# Nanobody design review: Veillonella holo-[acyl-carrier-protein] synthase

The target is holo-[acyl-carrier-protein] synthase from Veillonella.

Target sequence: MKLGIDIIEIERIQKAIERNNAFIERVYTPTEVSYCKGKGKHQYESFAGLYAAKEAFLKALGTGMRYGSWQEIQIDHDELGAPYITISGVFKNIFEQAGYSDVQVSISHCQNIAMAQVILSK

Starting nanobody, numbered sequentially along the chain: QLQLVESGGGLVQAGGSMRLSCAASGSISGGYLGWHRQAPGKQRELVAAIDLAGARYDDSVKGRFTISRDNTKNTVYLQMNSLKVEDTAVYYCARDNEDDPLKLYWGQGTQVTVSS

The two are predicted to dock like this:
Amino acid sequence: MKLGIDIIEIERIQKAIERNNAFIERVYTPTEVSYCKGKGKHQYESFAGLYAAKEAFLKALGTGMRYGSWQEIQIDHDELGAPYITISGVFKNIFEQAGYSDVQVSISHCQNIAMAQVILSK
Amino acid sequence: QLQLVESGGGLVQAGGSMRLSCAASGSISGGYLGWHRQAPGKQRELVAAIDLAGARYDDSVKGRFTISRDNTKNTVYLQMNSLKVEDTAVYYCARDNEDDPLKLYWGQGTQVTVSS
């Protein structure tokens, strides 16, 4: 079992997005962008939460962003709104070669901060 | 310290072609690489990006521009075809910053001018 956690200021994410479109295109899949923008005035909380989830996953996996891309770690939501992670590409290969079979994620935020925790299990 | 140096810019007639190159001082394998452009008085905007998930393009350049990379030369390319006057800008190469994931490393830029 491996744990990862990340905390990020929502304002830092908002500023990165507002500076130009490069941050969104680099980090988020089209599905994730549509999901976050659909939150309207709350979109930056969602962008920050998804970012924290990707960072928490990378911390739990122990690789950092080395070897793969942000878009290989997609945060999806079930019919009740609970987040789950879909892994592809290089990070999927590393995840499977390490013997992991399951990934759990939880995302939370307050007014100023988003956080996520990821658990990898065999 | 990673350095990015763009080259290949210049003056070209509308409808013409041009290839930009970005040489990196370190390995570019496995990371995000992007071409951005900035026209006078406008914000810098993404044109094309490539990583292990594949290549992505701004709608304004789809079908005309192609991003590619050569990991053995630590170089990323932007092939620009069917150039339009609206493509006139300073073109910048960018790469992931491992020390601060919210930031990018940037090159100095190369001017592309498309004349009618």

All structures and effects described here are computed predictions, and real binding may differ.

## Design 1: L102W

The first edit puts tryptophan at position 102 in the binder's CDR3, where leucine rests against target residues R12, F23 and Y51. When L102W is introduced, the complex with the target is predicted to be weaker.

The variant cannot be placed on the target reliably, so its contacts are unknown. The indole ring may be too bulky to sit comfortably here. The starting nanobody remains the best design so far.

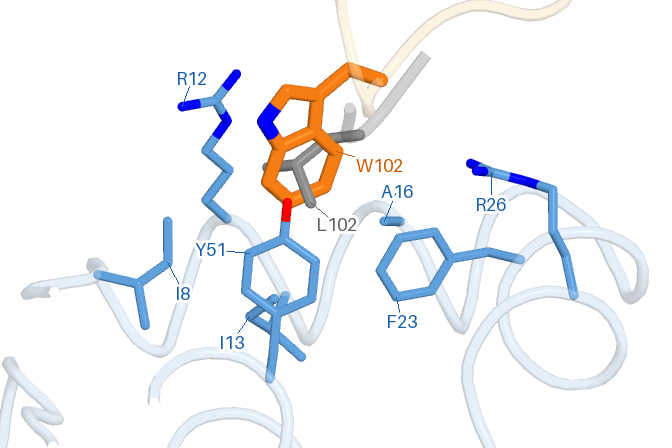
L102W is shown with the old side chain in gray, the new one in orange and target residues, including R12, F23 and Y51, in blue. Dashes in these pictures mark polar contacts in a single prediction; the text follows the consensus of the predictions, so the two can differ.

## Design 2: D51S

Binder residue D51, in CDR2, only grazes target S69, and serine makes it shorter and neutral. For D51S, the predicted binding verdict is unfavorable.

No dependable model of the complex emerges, and so faint an original contact does not explain the loss. D51 stays.

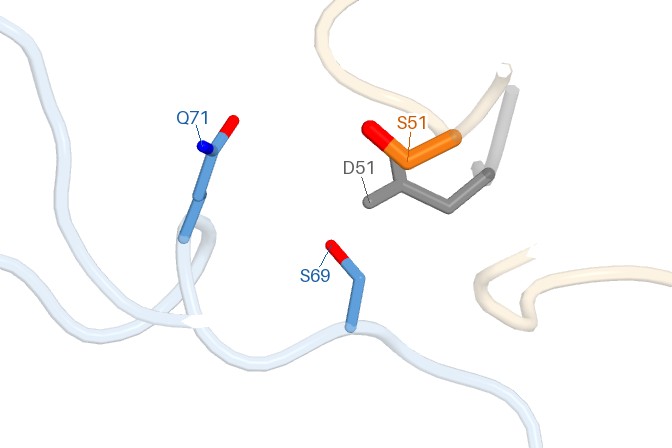
D51S is shown beside target residues S69 and Q71.

## Design 3: L52S

The neighboring CDR2 residue, L52, lies against Y67 and G68 in a target loop. The edit exchanges its hydrophobic bulk for a small hydroxyl side chain. With L52S, the binder is predicted to bind the target far more tightly.

S52 keeps the contact with target G68 and forms hydrogen bonds to the backbone of S69 and to E72, in the adjoining helix. Serine probably lets CDR2 come close enough to satisfy polar groups that leucine cannot bond with. L52S is carried forward.

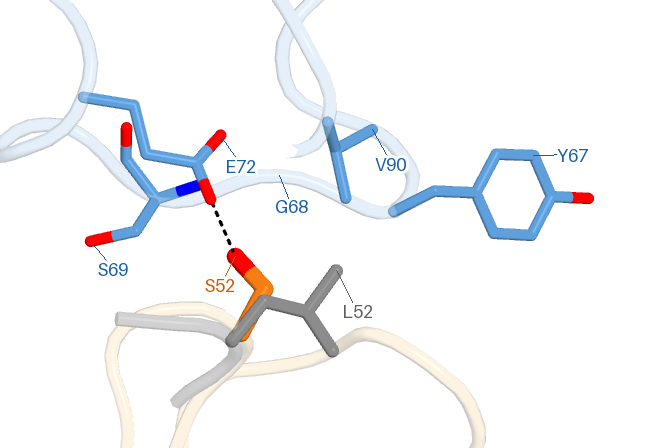
L52S is shown with target residues Y67, G68, S69, E72 and V90.

## Design 4: S52Y

Tyrosine keeps a hydroxyl at binder position 52, where serine bonds to target S69 and E72, but carries it on a large ring. When S52Y is introduced, the modelled complex is weaker than that of the best design so far.

Y52 leans on target Y67, G68 and V90, and the serine's hydrogen bonds are gone. A hydroxyl seems useful here only when held close to the binder's backbone. S52 is kept.

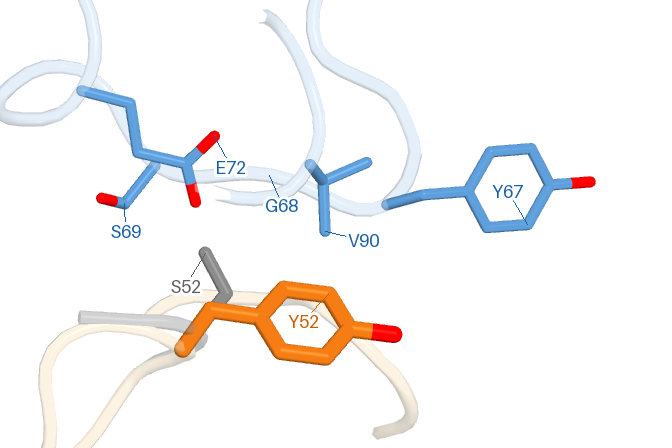
S52Y is shown among target residues Y67, G68, S69, E72 and V90.

## Design 5: D51N

With S52 in place, the binder's D51 makes a hydrogen bond to target S69. Asparagine has nearly the same shape but no charge. For D51N, the predicted verdict on binding is strongly unfavorable.

The variant's position on the target is uncertain, so the cause cannot be read from contacts. So large a loss from so small a change suggests that the carboxylate itself matters, perhaps as a strong hydrogen bond acceptor. The edit is dropped.

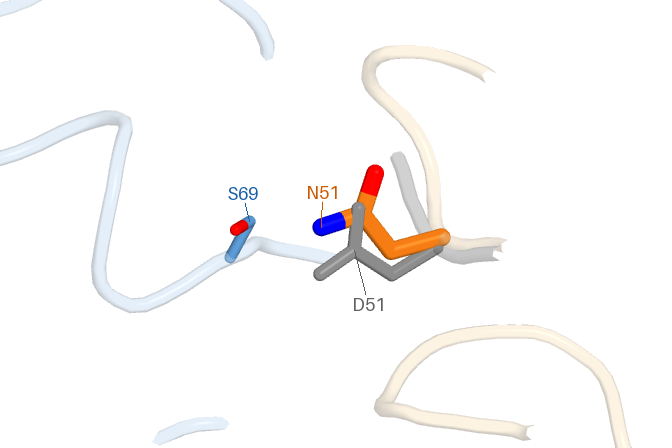
D51N is shown near target S69, with the variant laid onto the earlier design's pose.

## Design 6: L102F

In CDR3, phenylalanine replaces the leucine that touches target R12, F23 and Y51. With L102F, the binder is expected to hold the target more tightly.

F102 keeps those partners and also reaches target I8, I13 and A16, although binder H36 loses its contact with target A22. The flat ring probably fills this largely hydrophobic pocket more completely than leucine. The best design so far now carries L52S and L102F.

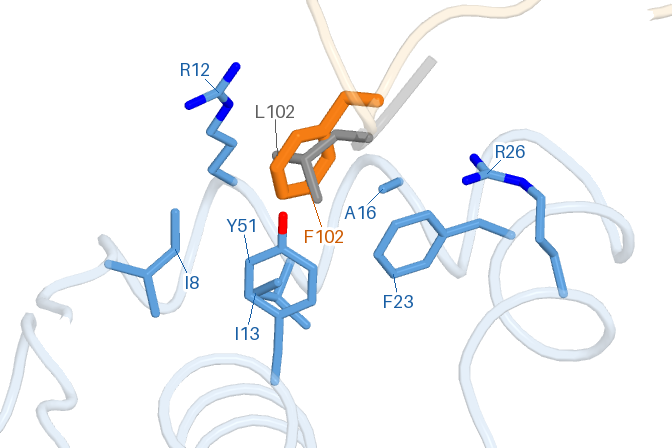
L102F is shown with target residues including I8, R12, I13, A16, F23 and Y51.

## Design 7: P101Q

Binder P101, also in CDR3, touches target W70 and forms a backbone hydrogen bond to target R26. The edit replaces its rigid ring with flexible glutamine. When P101Q is introduced, the predicted strength of the complex is about the same.

Q101 preserves both the bond and the W70 contact. A backbone bond needs no particular side chain, which may explain the tolerance. With no clear gain, P101 stays.

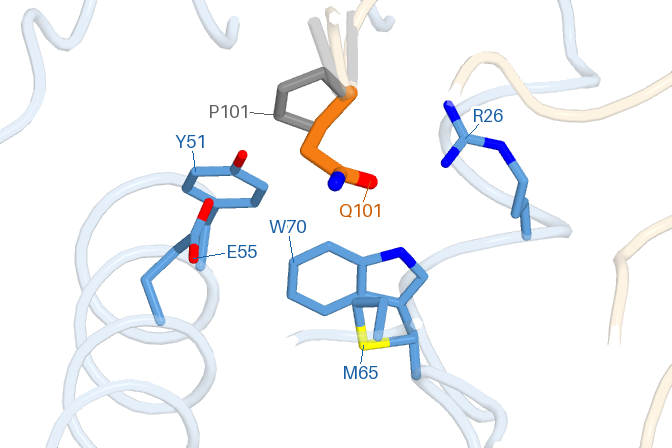
P101Q is shown with target residues R26, Y51, E55, M65 and W70.

## Design 8: L104P

Toward the end of CDR3, proline replaces L104, which rests on target R26. For L104P, the computed binding verdict is strongly unfavorable.

P104 still touches R26, but contacts shift elsewhere: binder E98 meets target R66, and binder R56 no longer lies against target E25. Proline restricts the backbone and lacks an amide hydrogen, so it may reshape CDR3 and disturb how the whole nanobody sits. L104 is retained.

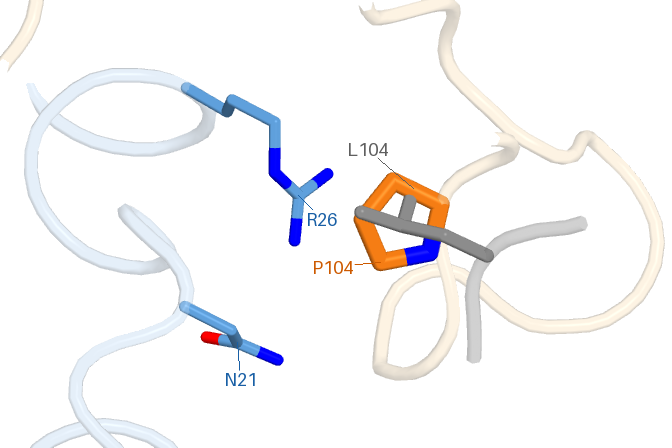
L104P is shown beside target residues N21 and R26.

## Design 9: S52H

This edit puts histidine, a polar ring, in place of the CDR2 serine that touches target G68 and bonds to S69 and E72. With S52H, the binder is predicted to bind far less tightly.

H52 presses against target E72 and V90 without the serine's hydrogen bonds. Binder D51 also loses its bond to target S69, and a new salt bridge from binder D96 to target R26 does not compensate. As with leucine and tyrosine, the side chain is probably too large for a close fit to the target loop. S52 stays.

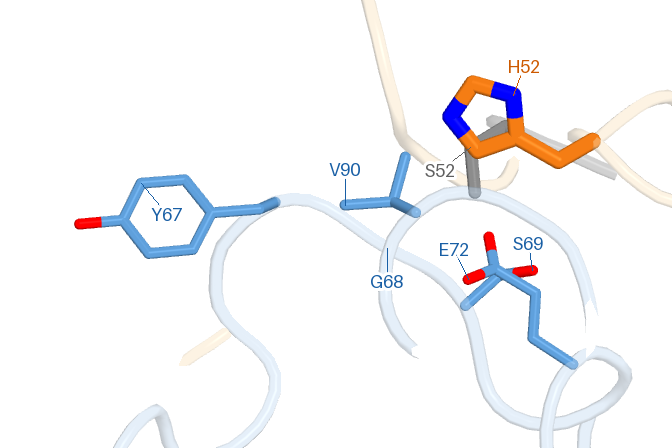
S52H is shown with target residues Y67, G68, S69, E72 and V90.

## Design 10: R56H

Binder R56, in CDR2, runs along target E25 and Q71 and forms a salt bridge with E25. Histidine is shorter and mostly uncharged at neutral pH. When R56H is introduced, the complex is predicted to be much weaker.

No reliable binding geometry is available for the variant. The likely problem is that histidine has neither the reach nor the charge to pair with E25 as arginine does. R56 is kept.

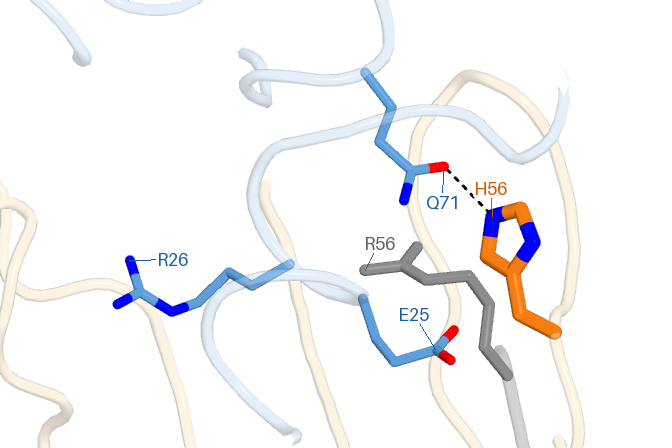
R56H is shown with target residues E25, R26 and Q71.

## Design 11: F102W

Binder F102 sits among target I8, R12, I13, A16, F23 and Y51, and tryptophan enlarges its ring. For F102W, the modelled binding verdict is unfavorable.

W102 touches the same residues, but the nearby salt bridge between binder D100 and target R12 is lost. The extra bulk seems to gain no partners while unsettling a neighbor. Tryptophan has now fared worse than both leucine and phenylalanine, suggesting a size limit for the pocket. F102 stays.

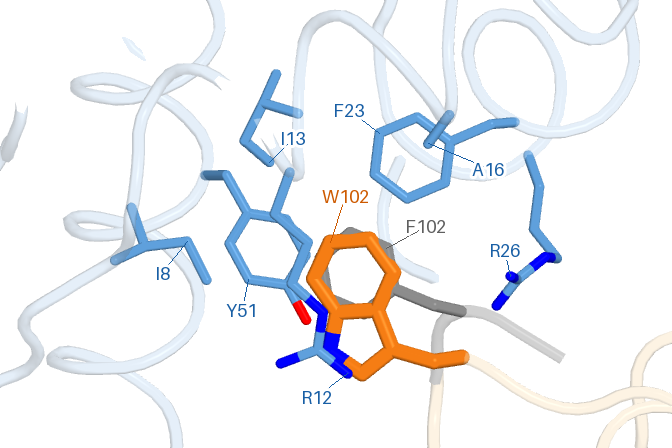
F102W is shown among target residues including I8, R12, I13, A16, F23 and Y51.

## Design 12: D100G

Glycine removes the side chain of D100, the CDR3 residue that forms a salt bridge with target R12. With D100G, the binder is expected to bind the target less tightly.

G100 makes no lasting contact with the target. Binder P101 now meets target F23 and V27, while binder F102 loses touch with target I8. The missing charge pair probably costs binding directly and may also let the loop shift. The edit is not kept.

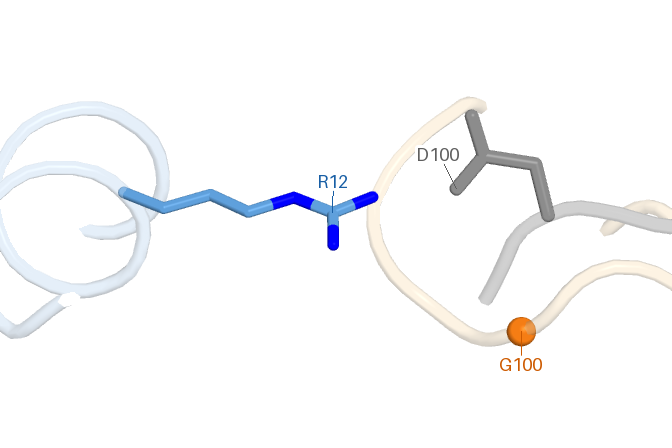
D100G is shown next to target R12.

## Design 13: L104Y

Tyrosine takes the place of binder L104, the CDR3 leucine lying against target R26. When L104Y is introduced, the modelled complex is about as tight as before.

Y104 keeps that contact and adds a hydrogen bond to R26, which binder D96 now touches too. These additions bring no clear benefit, possibly because the new bond only replaces one with water. L104 remains in the best design so far.

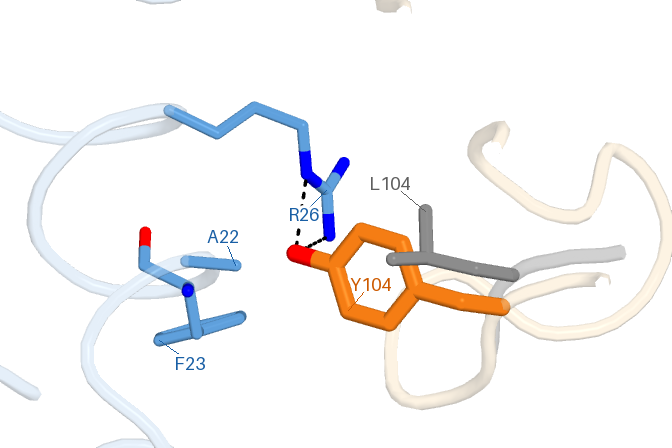
L104Y is shown with target residues A22, F23 and R26.

## Design 14: D100W

Here a large aromatic side chain replaces binder D100, the charge partner of target R12. For D100W, the predicted binding verdict is unfavorable.

W100 settles against target R26, M65 and W70, and binder D99 takes over the salt bridge to R12. As with glycine, binder P101 gains target F23 and V27 while F102 loses target I8. The same shift from such different replacements suggests that aspartate at 100 helps position CDR3, a role that a bridge from D99 does not seem to fill. D100 stays.

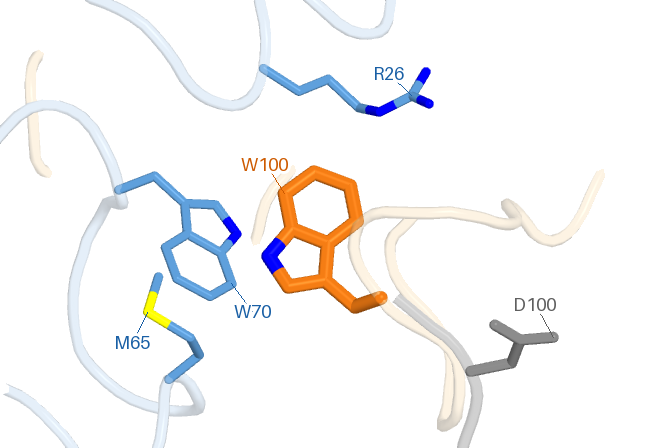
D100W is shown with target residues R26, M65 and W70, with the old binder laid onto the new pose.

## Design 15: D51S alongside S52 and F102

Serine again replaces binder D51, this time in a design where the aspartate sits against target S69 and hydrogen bonds to it. With D51S, the binder is predicted to bind the target far less tightly.

S51 only brushes target S69 and Q71. Binder S52 loses its contact with target G68 and its bond to the S69 backbone, and binder Y32 loses its bond to target E25. New contacts from binder S52, R56 and D96 to target E72, P30 and R26, respectively, do not make up for this. D51 appears to hold S52 in place, which could explain why the edit costs more here than in the starting nanobody. D51 is retained.

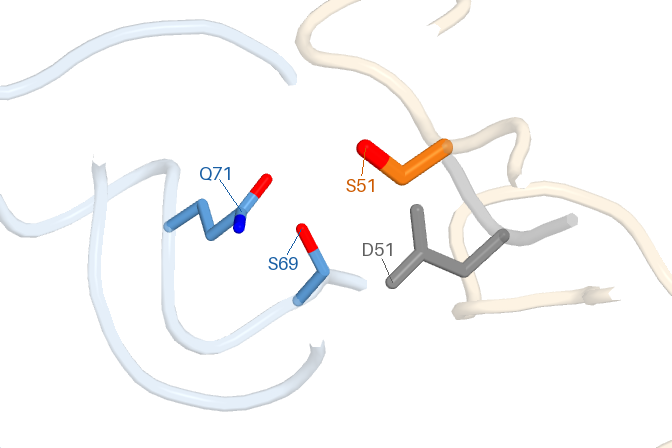
D51S is shown with target residues S69 and Q71.

## Design 16: Y32W

In CDR1, tryptophan replaces Y32, which hydrogen bonds to target E25 and lies against R26. When Y32W is introduced, the complex with the target is predicted to be tighter.

W32 keeps these interactions and also reaches target A22. The indole nitrogen can donate a hydrogen bond as the tyrosine hydroxyl does, and the broader ring probably covers more of the helix. Y32W is carried forward.

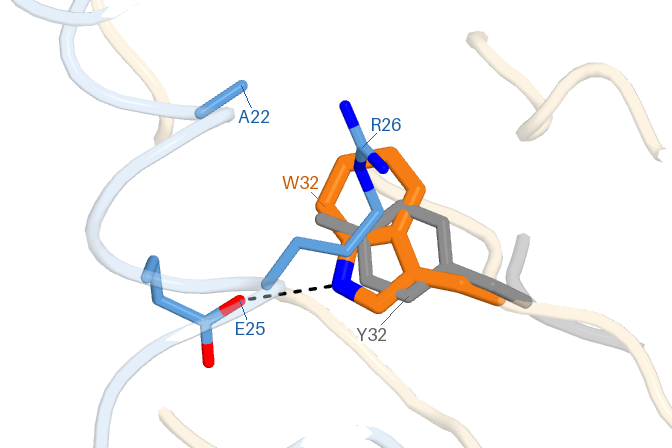
Y32W is shown with target residues A22, E25 and R26.

## The retained edits together

The best design overall combines Y32W, L52S and L102F. It is predicted to bind far more tightly than the starting nanobody, and its interface is modelled with confidence.

Final sequence: QLQLVESGGGLVQAGGSMRLSCAASGSISGGWLGWHRQAPGKQRELVAAIDSAGARYDDSVKGRFTISRDNTKNTVYLQMNSLKVEDTAVYYCARDNEDDPFKLYWGQGTQVTVSS

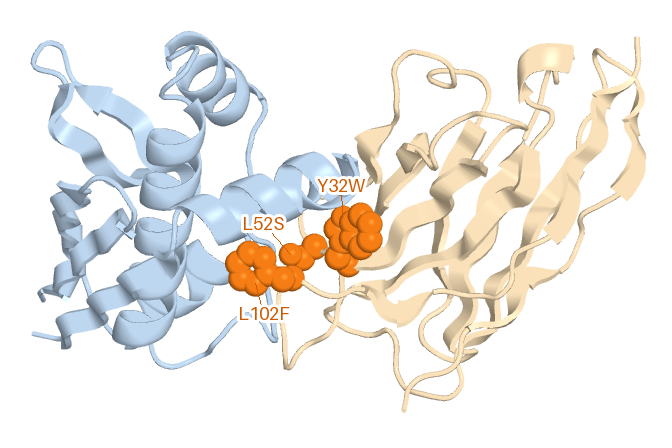
The whole final complex is shown with the target in pale blue, the binder in pale orange and the side chains changed by Y32W, L52S and L102F as orange spheres.

## What this target wants from a binder

In CDR2, the predictions favor closely fitted polar side chains: aspartate at 51 for target S69, a small serine at 52 for the S69 backbone and E72, and a long, positive arginine at 56 for E25. In CDR1, they favor tryptophan at 32, covering target A22 and R26 while bonding to E25. Binder L46 contacts target N21 and E25, and binder A53 touches Q71, but alternatives at these positions are untested.

In CDR3, they favor phenylalanine at 102 for the target pocket lined by I8, R12, I13, A16, F23 and Y51, with aspartate at 100 pairing with R12. There is some freedom nearby, since glutamine at 101 and tyrosine at 104 each make little difference.

The predictions argue against bulky residues at binder position 52, tryptophan at 102, proline at 104 and removing the charge at 51, 56 or 100. Added bulk is favored where it reaches new target surface while leaving nearby hydrogen bonds and salt bridges intact.